# Mutations in a helical minibinder against a bacterial PIN domain protein

The binder covers a surface of this bacterial PIN domain-containing protein where helices, loops and strands meet, mixing aliphatic side chains with polar and charged ones.

Target sequence: MKLLLDSHVLLWLATDDPKLGPAVRTVIADGSSTVLASIASLWELTIKVGLGKLTLPTGFHRLLVENGLTILAIDVRHIERLDRLPRHHGDPFDRMLIAQAQADGLTLVSADRTIRLYDVPVLWS

Starting binder, 76 residues in three helices: DIEEFFANPEGQTDEQVASAIRRLRIFIGMLRRKIREAPPGSEEARRARRLLRQLQEALGAHQRAYRRRQARRRRQ

All structures and effects here are computed, and none has been checked by experiment. Each mutant is built from, and compared with, the best design so far, which I call the reference. Residues belong to the binder unless assigned to the target.

## Phe27 to alanine, Leu51 to arginine

Changing phenylalanine 27 to alanine and leucine 51 to arginine lowers predicted affinity. Phe27, in helix 2, lies against target Leu64 and Asn67, and Leu51 meets the same asparagine from helix 3. The mutant cannot be placed reliably, and the two effects cannot be separated.

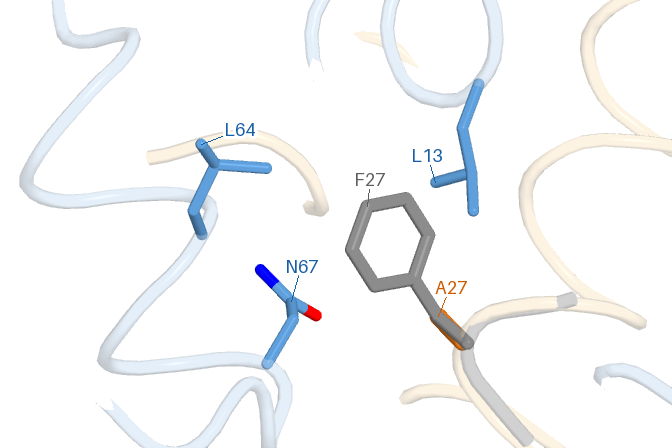
Phe27 (old side chain, gray) to alanine (new, orange), overlaid on the reference pose, with target Leu13, Leu64 and Asn67 (blue). In every panel, a dashed line is a polar contact in that particular model; the text counts only contacts that most of the models share.

## Ile26 to leucine

With isoleucine 26 to leucine, predicted affinity rises, and this mutant becomes the reference. This helix 2 position keeps target Arg25 and Ile28 and trades target Leu13 for Ala29, while Met30 picks up target Leu13. Moving the branch point outward probably improves the fit.

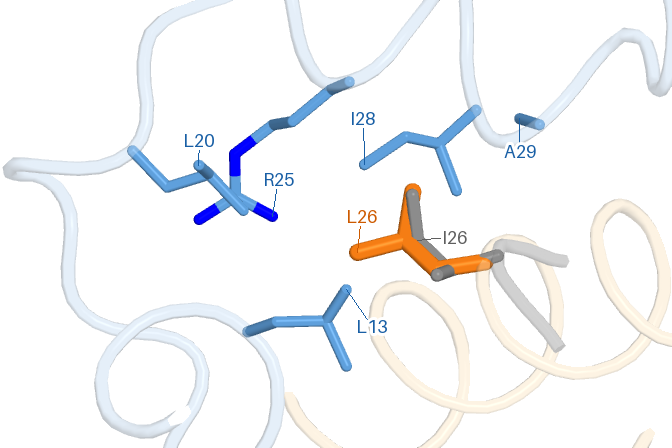
Ile26 to leucine, with target Leu13, Arg25, Ile28 and Ala29.

## Met30 to alanine

Methionine 30 to alanine brings a large predicted loss. Met30 reaches target Leu13, Ile28 and Val35, and the mutant has no dependable pose. A methyl group is presumably too short to cover this hydrophobic patch.

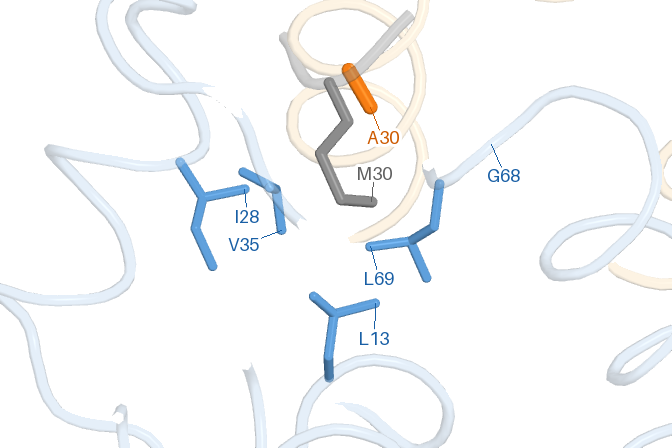
Met30 to alanine, overlaid on the reference pose, with target Leu13, Ile28 and Val35.

## Phe5 to leucine, Leu26 to glutamate

Phenylalanine 5 to leucine with leucine 26 to glutamate makes binding far less likely, by the model. Phe5, in helix 1, touches target Thr58, Gly59 and Leu63, while Leu26 sits on target Arg25, Ile28 and Ala29. Burying a carboxylate there could be costly, but the mutant's placement is uncertain and neither mutation is isolated.

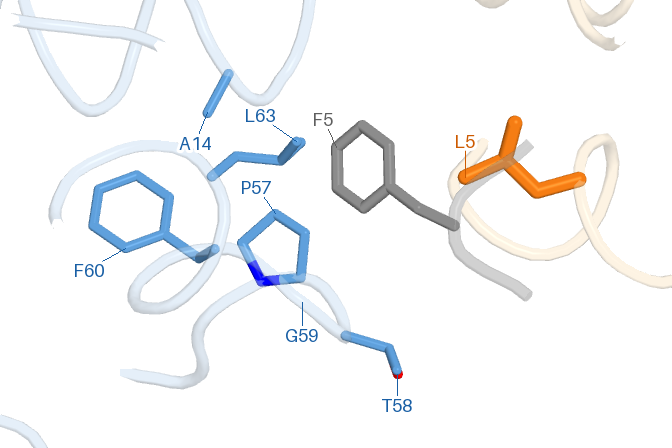
Phe5 to leucine, overlaid on the reference pose, with target Thr58, Gly59 and Leu63.

## Phe5 to isoleucine, Phe27 to leucine

Predicted affinity falls steeply on changing phenylalanine 5 to isoleucine and phenylalanine 27 to leucine. In the reference, Phe5 lies by target Leu63 and Phe27 touches target Leu13. No clear binding mode remains, so perhaps at least one ring offers a shape its smaller replacement cannot match.

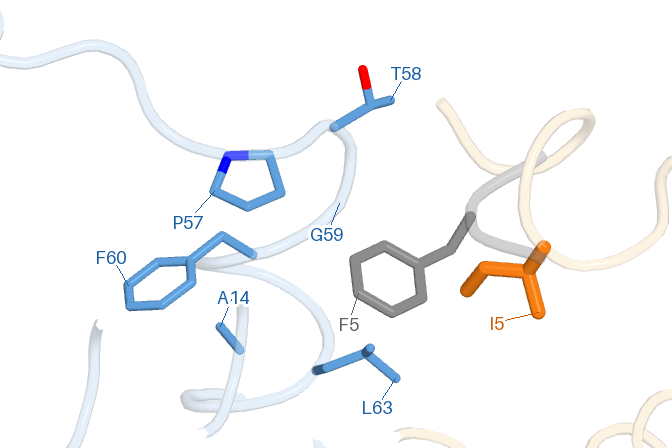
Phe5 to isoleucine, overlaid on the reference pose, with target Thr58, Gly59 and Leu63.

## Asp1 to alanine, Ala65 to glutamate

Aspartate 1 to alanine with alanine 65 to glutamate gives a large predicted gain, and both are carried forward. Asp1 has no persistent partner, whereas Ala1 rests against target Glu66. Position 65, in helix 3, makes no lasting contact either way. Removing a negative charge near that target glutamate may help, though the contacts hardly explain so large an effect or say which mutation supplies it.

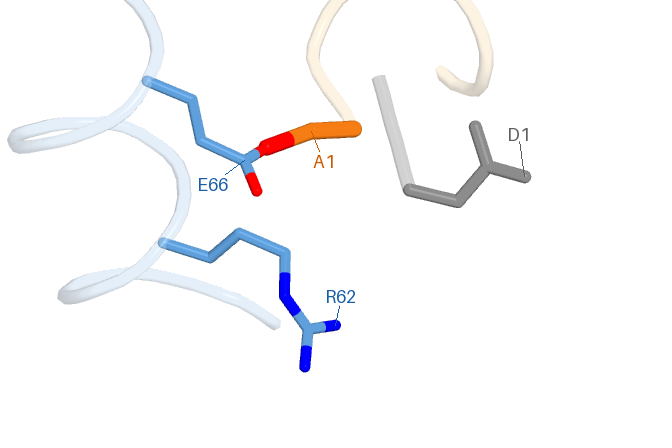
Asp1 to alanine, with target Arg62 and Glu66.

## Met30 to tyrosine

Mutating methionine 30 to tyrosine sharply reduces predicted affinity. Flexible methionine fits among target Leu13, Ile28 and Val35, where a rigid, bulky phenol may not. The model offers no trustworthy complex to check that against.

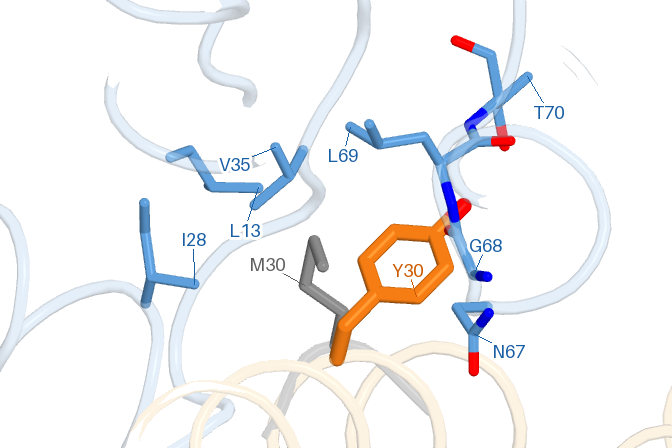
Met30 to tyrosine, overlaid on the reference pose, with target Leu13, Ile28 and Val35.

## Arg22 to asparagine, Leu55 to proline

Together, arginine 22 to asparagine and leucine 55 to proline cause a heavy predicted loss. Arg22 forms a salt bridge with target Asp16, while Leu55 only grazes target Asn67. Asparagine lacks the charge and proline may distort helix 3, so either could explain why the mutant finds no settled position.

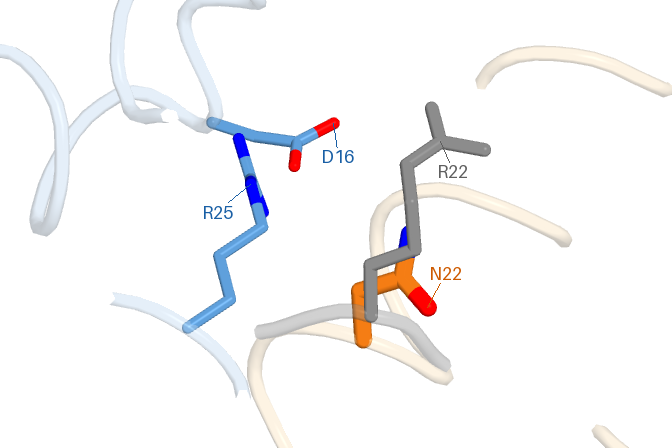
Arg22 to asparagine, overlaid on the reference pose, with target Asp16 and Arg25.

## Arg23 to valine

The arginine 23 to valine mutant is much less likely to bind, by the model. Arg23 leans on target Asp16, and the mutant's orientation is unresolved. Valine removes reach and positive charge beside that acid and favors helices less, any of which might matter.

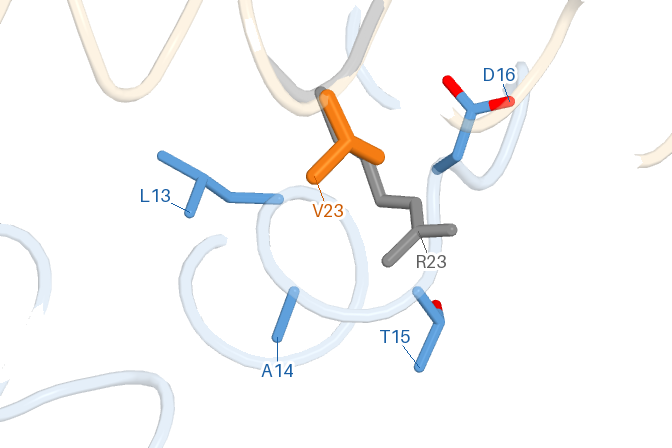
Arg23 to valine, overlaid on the reference pose, with target Ala14 and Asp16.

## Glu37 to histidine

With glutamate 37 to histidine, predicted affinity falls. Glu37 touches and hydrogen bonds to target Thr34, whereas histidine holds no steady contact. A new contact between Leu31 and target Gly68 apparently fails to compensate.

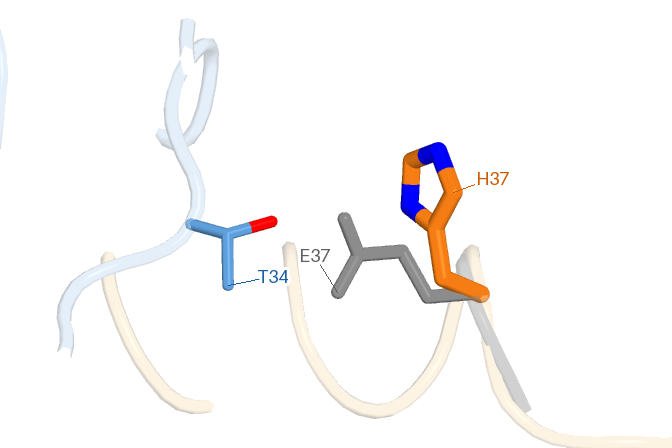
Glu37 to histidine, with target Thr34.

## Arg22 to tyrosine

Arginine 22 to tyrosine produces a large predicted loss. Tyrosine cannot keep the salt bridge to target Asp16, and no convincing pose emerges. That pairing seems to outweigh any repulsion between Arg22 and nearby target Arg25.

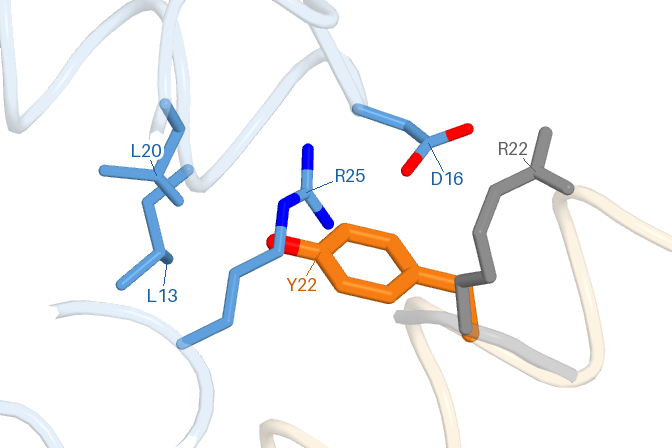
Arg22 to tyrosine, overlaid on the reference pose, with target Asp16 and Arg25.

## Phe5 to leucine, Leu26 to isoleucine

Combining phenylalanine 5 to leucine with leucine 26 to isoleucine sends predicted affinity far down. Position 5 now has no consistent contact with either side chain. Ile26 swaps target Ala29 for Leu13, while Phe27 loses its packing against target Leu13 and Ser19 against target Asp16. The earlier single mutation at 26 suggests isoleucine accounts for at least part of this.

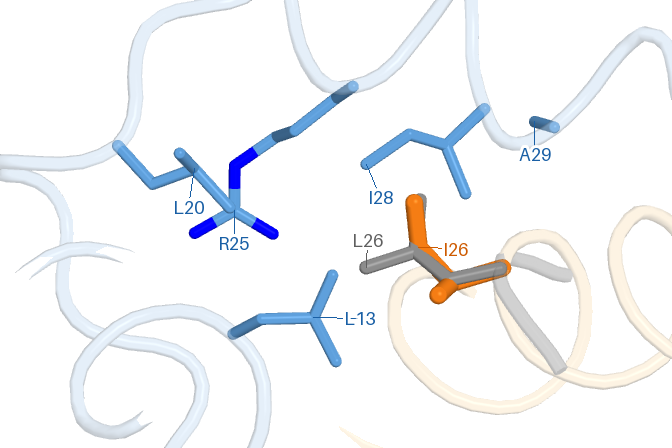
Leu26 to isoleucine, with target Leu13, Arg25, Ile28 and Ala29.

## Arg23 to asparagine, Glu37 to tyrosine

Arginine 23 to asparagine plus glutamate 37 to tyrosine leaves the design far less likely to bind, by the model. The original side chains engage target Asp16 and Thr34, respectively, and the mutant's contacts are uncertain. Both positions have been sensitive alone, so both may contribute.

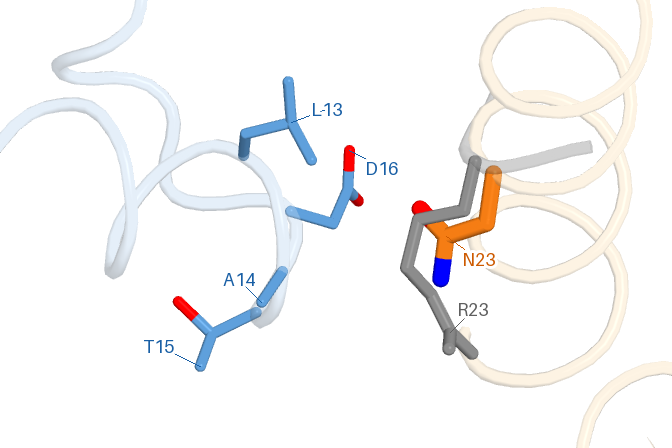
Arg23 to asparagine, overlaid on the reference pose, with target Ala14 and Asp16.

## Phe5 to leucine, Leu51 to arginine

Changing phenylalanine 5 to leucine and leucine 51 to arginine raises predicted affinity, and both enter the reference. Position 5 still lacks a steady partner. Arg51 keeps the contact with target Asn67 and adds a salt bridge to target Glu66. Elsewhere, Arg23 gains a hydrogen bond to the backbone of target Ala14, and Leu31 meets target Gly68. The bridge is a plausible cause, though not isolated, which would point to Ala27 in the first mutant's loss.

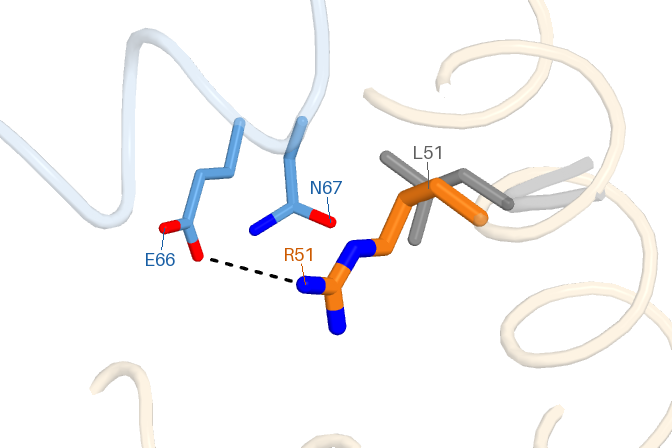
Leu51 to arginine, with target Glu66 and Asn67.

## Met30 to lysine

Methionine 30 to lysine cuts predicted affinity severely. Met30 here contacts target Ile28, Val35, Gly68 and Leu69. Lysine lies against target Ala29, Val35 and Gly68 and hydrogen bonds to the target backbone at Ile28, Asp30 and Ser33. Neighboring contacts shift too, with Leu26 replacing Phe27 on target Leu13. The new bonds probably do not repay the cost of stripping water from a charged amine.

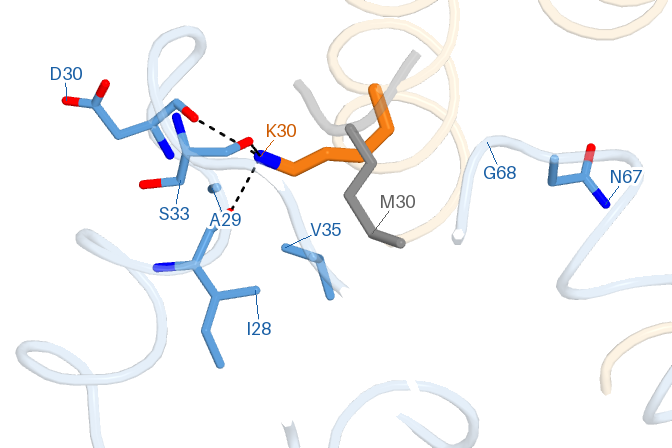
Met30 to lysine, with target Ile28, Asp30, Ser33 and Val35.

## Phe27 to serine, Arg51 to leucine

For phenylalanine 27 to serine with arginine 51 to leucine, the predicted loss is large. Serine is unlikely to span target Leu13, Leu64 and Asn67 as the ring does, and leucine cannot form the bridge to target Glu66. Both may matter, but the mutant yields no reliable complex.

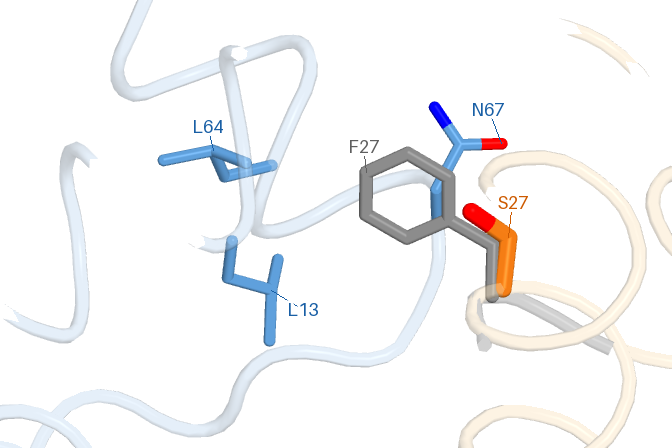
Phe27 to serine, overlaid on the reference pose, with target Leu13, Leu64 and Asn67.

## The design and its interface

The best design combines aspartate 1 to alanine, phenylalanine 5 to leucine, isoleucine 26 to leucine, leucine 51 to arginine and alanine 65 to glutamate. Its interface is confidently modelled, with predicted affinity far above the start.

Its sequence: AIEELFANPEGQTDEQVASAIRRLRLFIGMLRRKIREAPPGSEEARRARRRLRQLQEALGAHQREYRRRQARRRRQ

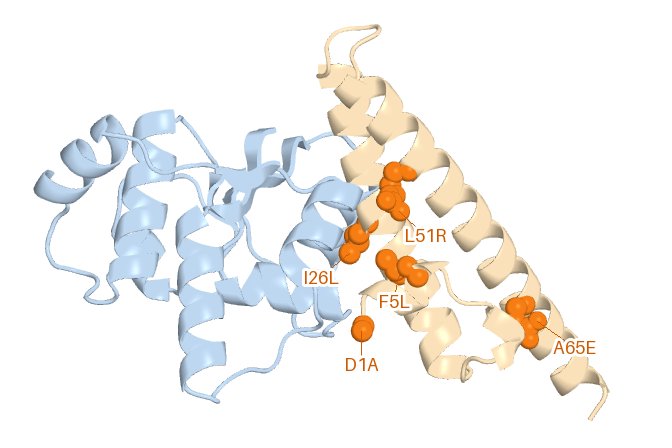
The final complex, target pale blue and binder pale orange, with side chains that differ from the start as orange spheres.

The predictions favor a binder whose helix 2 presents a closely fitted hydrophobic center: leucine at 26 against target Arg25 and Ile28, methionine at 30 over target Ile28 and Val35, and probably phenylalanine at 27, which is only changed in pairs. Around this they favor arginines at 22 and 23 beside target Asp16, and glutamate at 37 for target Thr34. Near target Glu66, paired mutations suggest arginine at 51 and an uncharged side chain at 1. They disfavor small, aromatic or positively charged replacements at 30, isoleucine and perhaps acids at 26, and giving up the polar contacts flanking the center.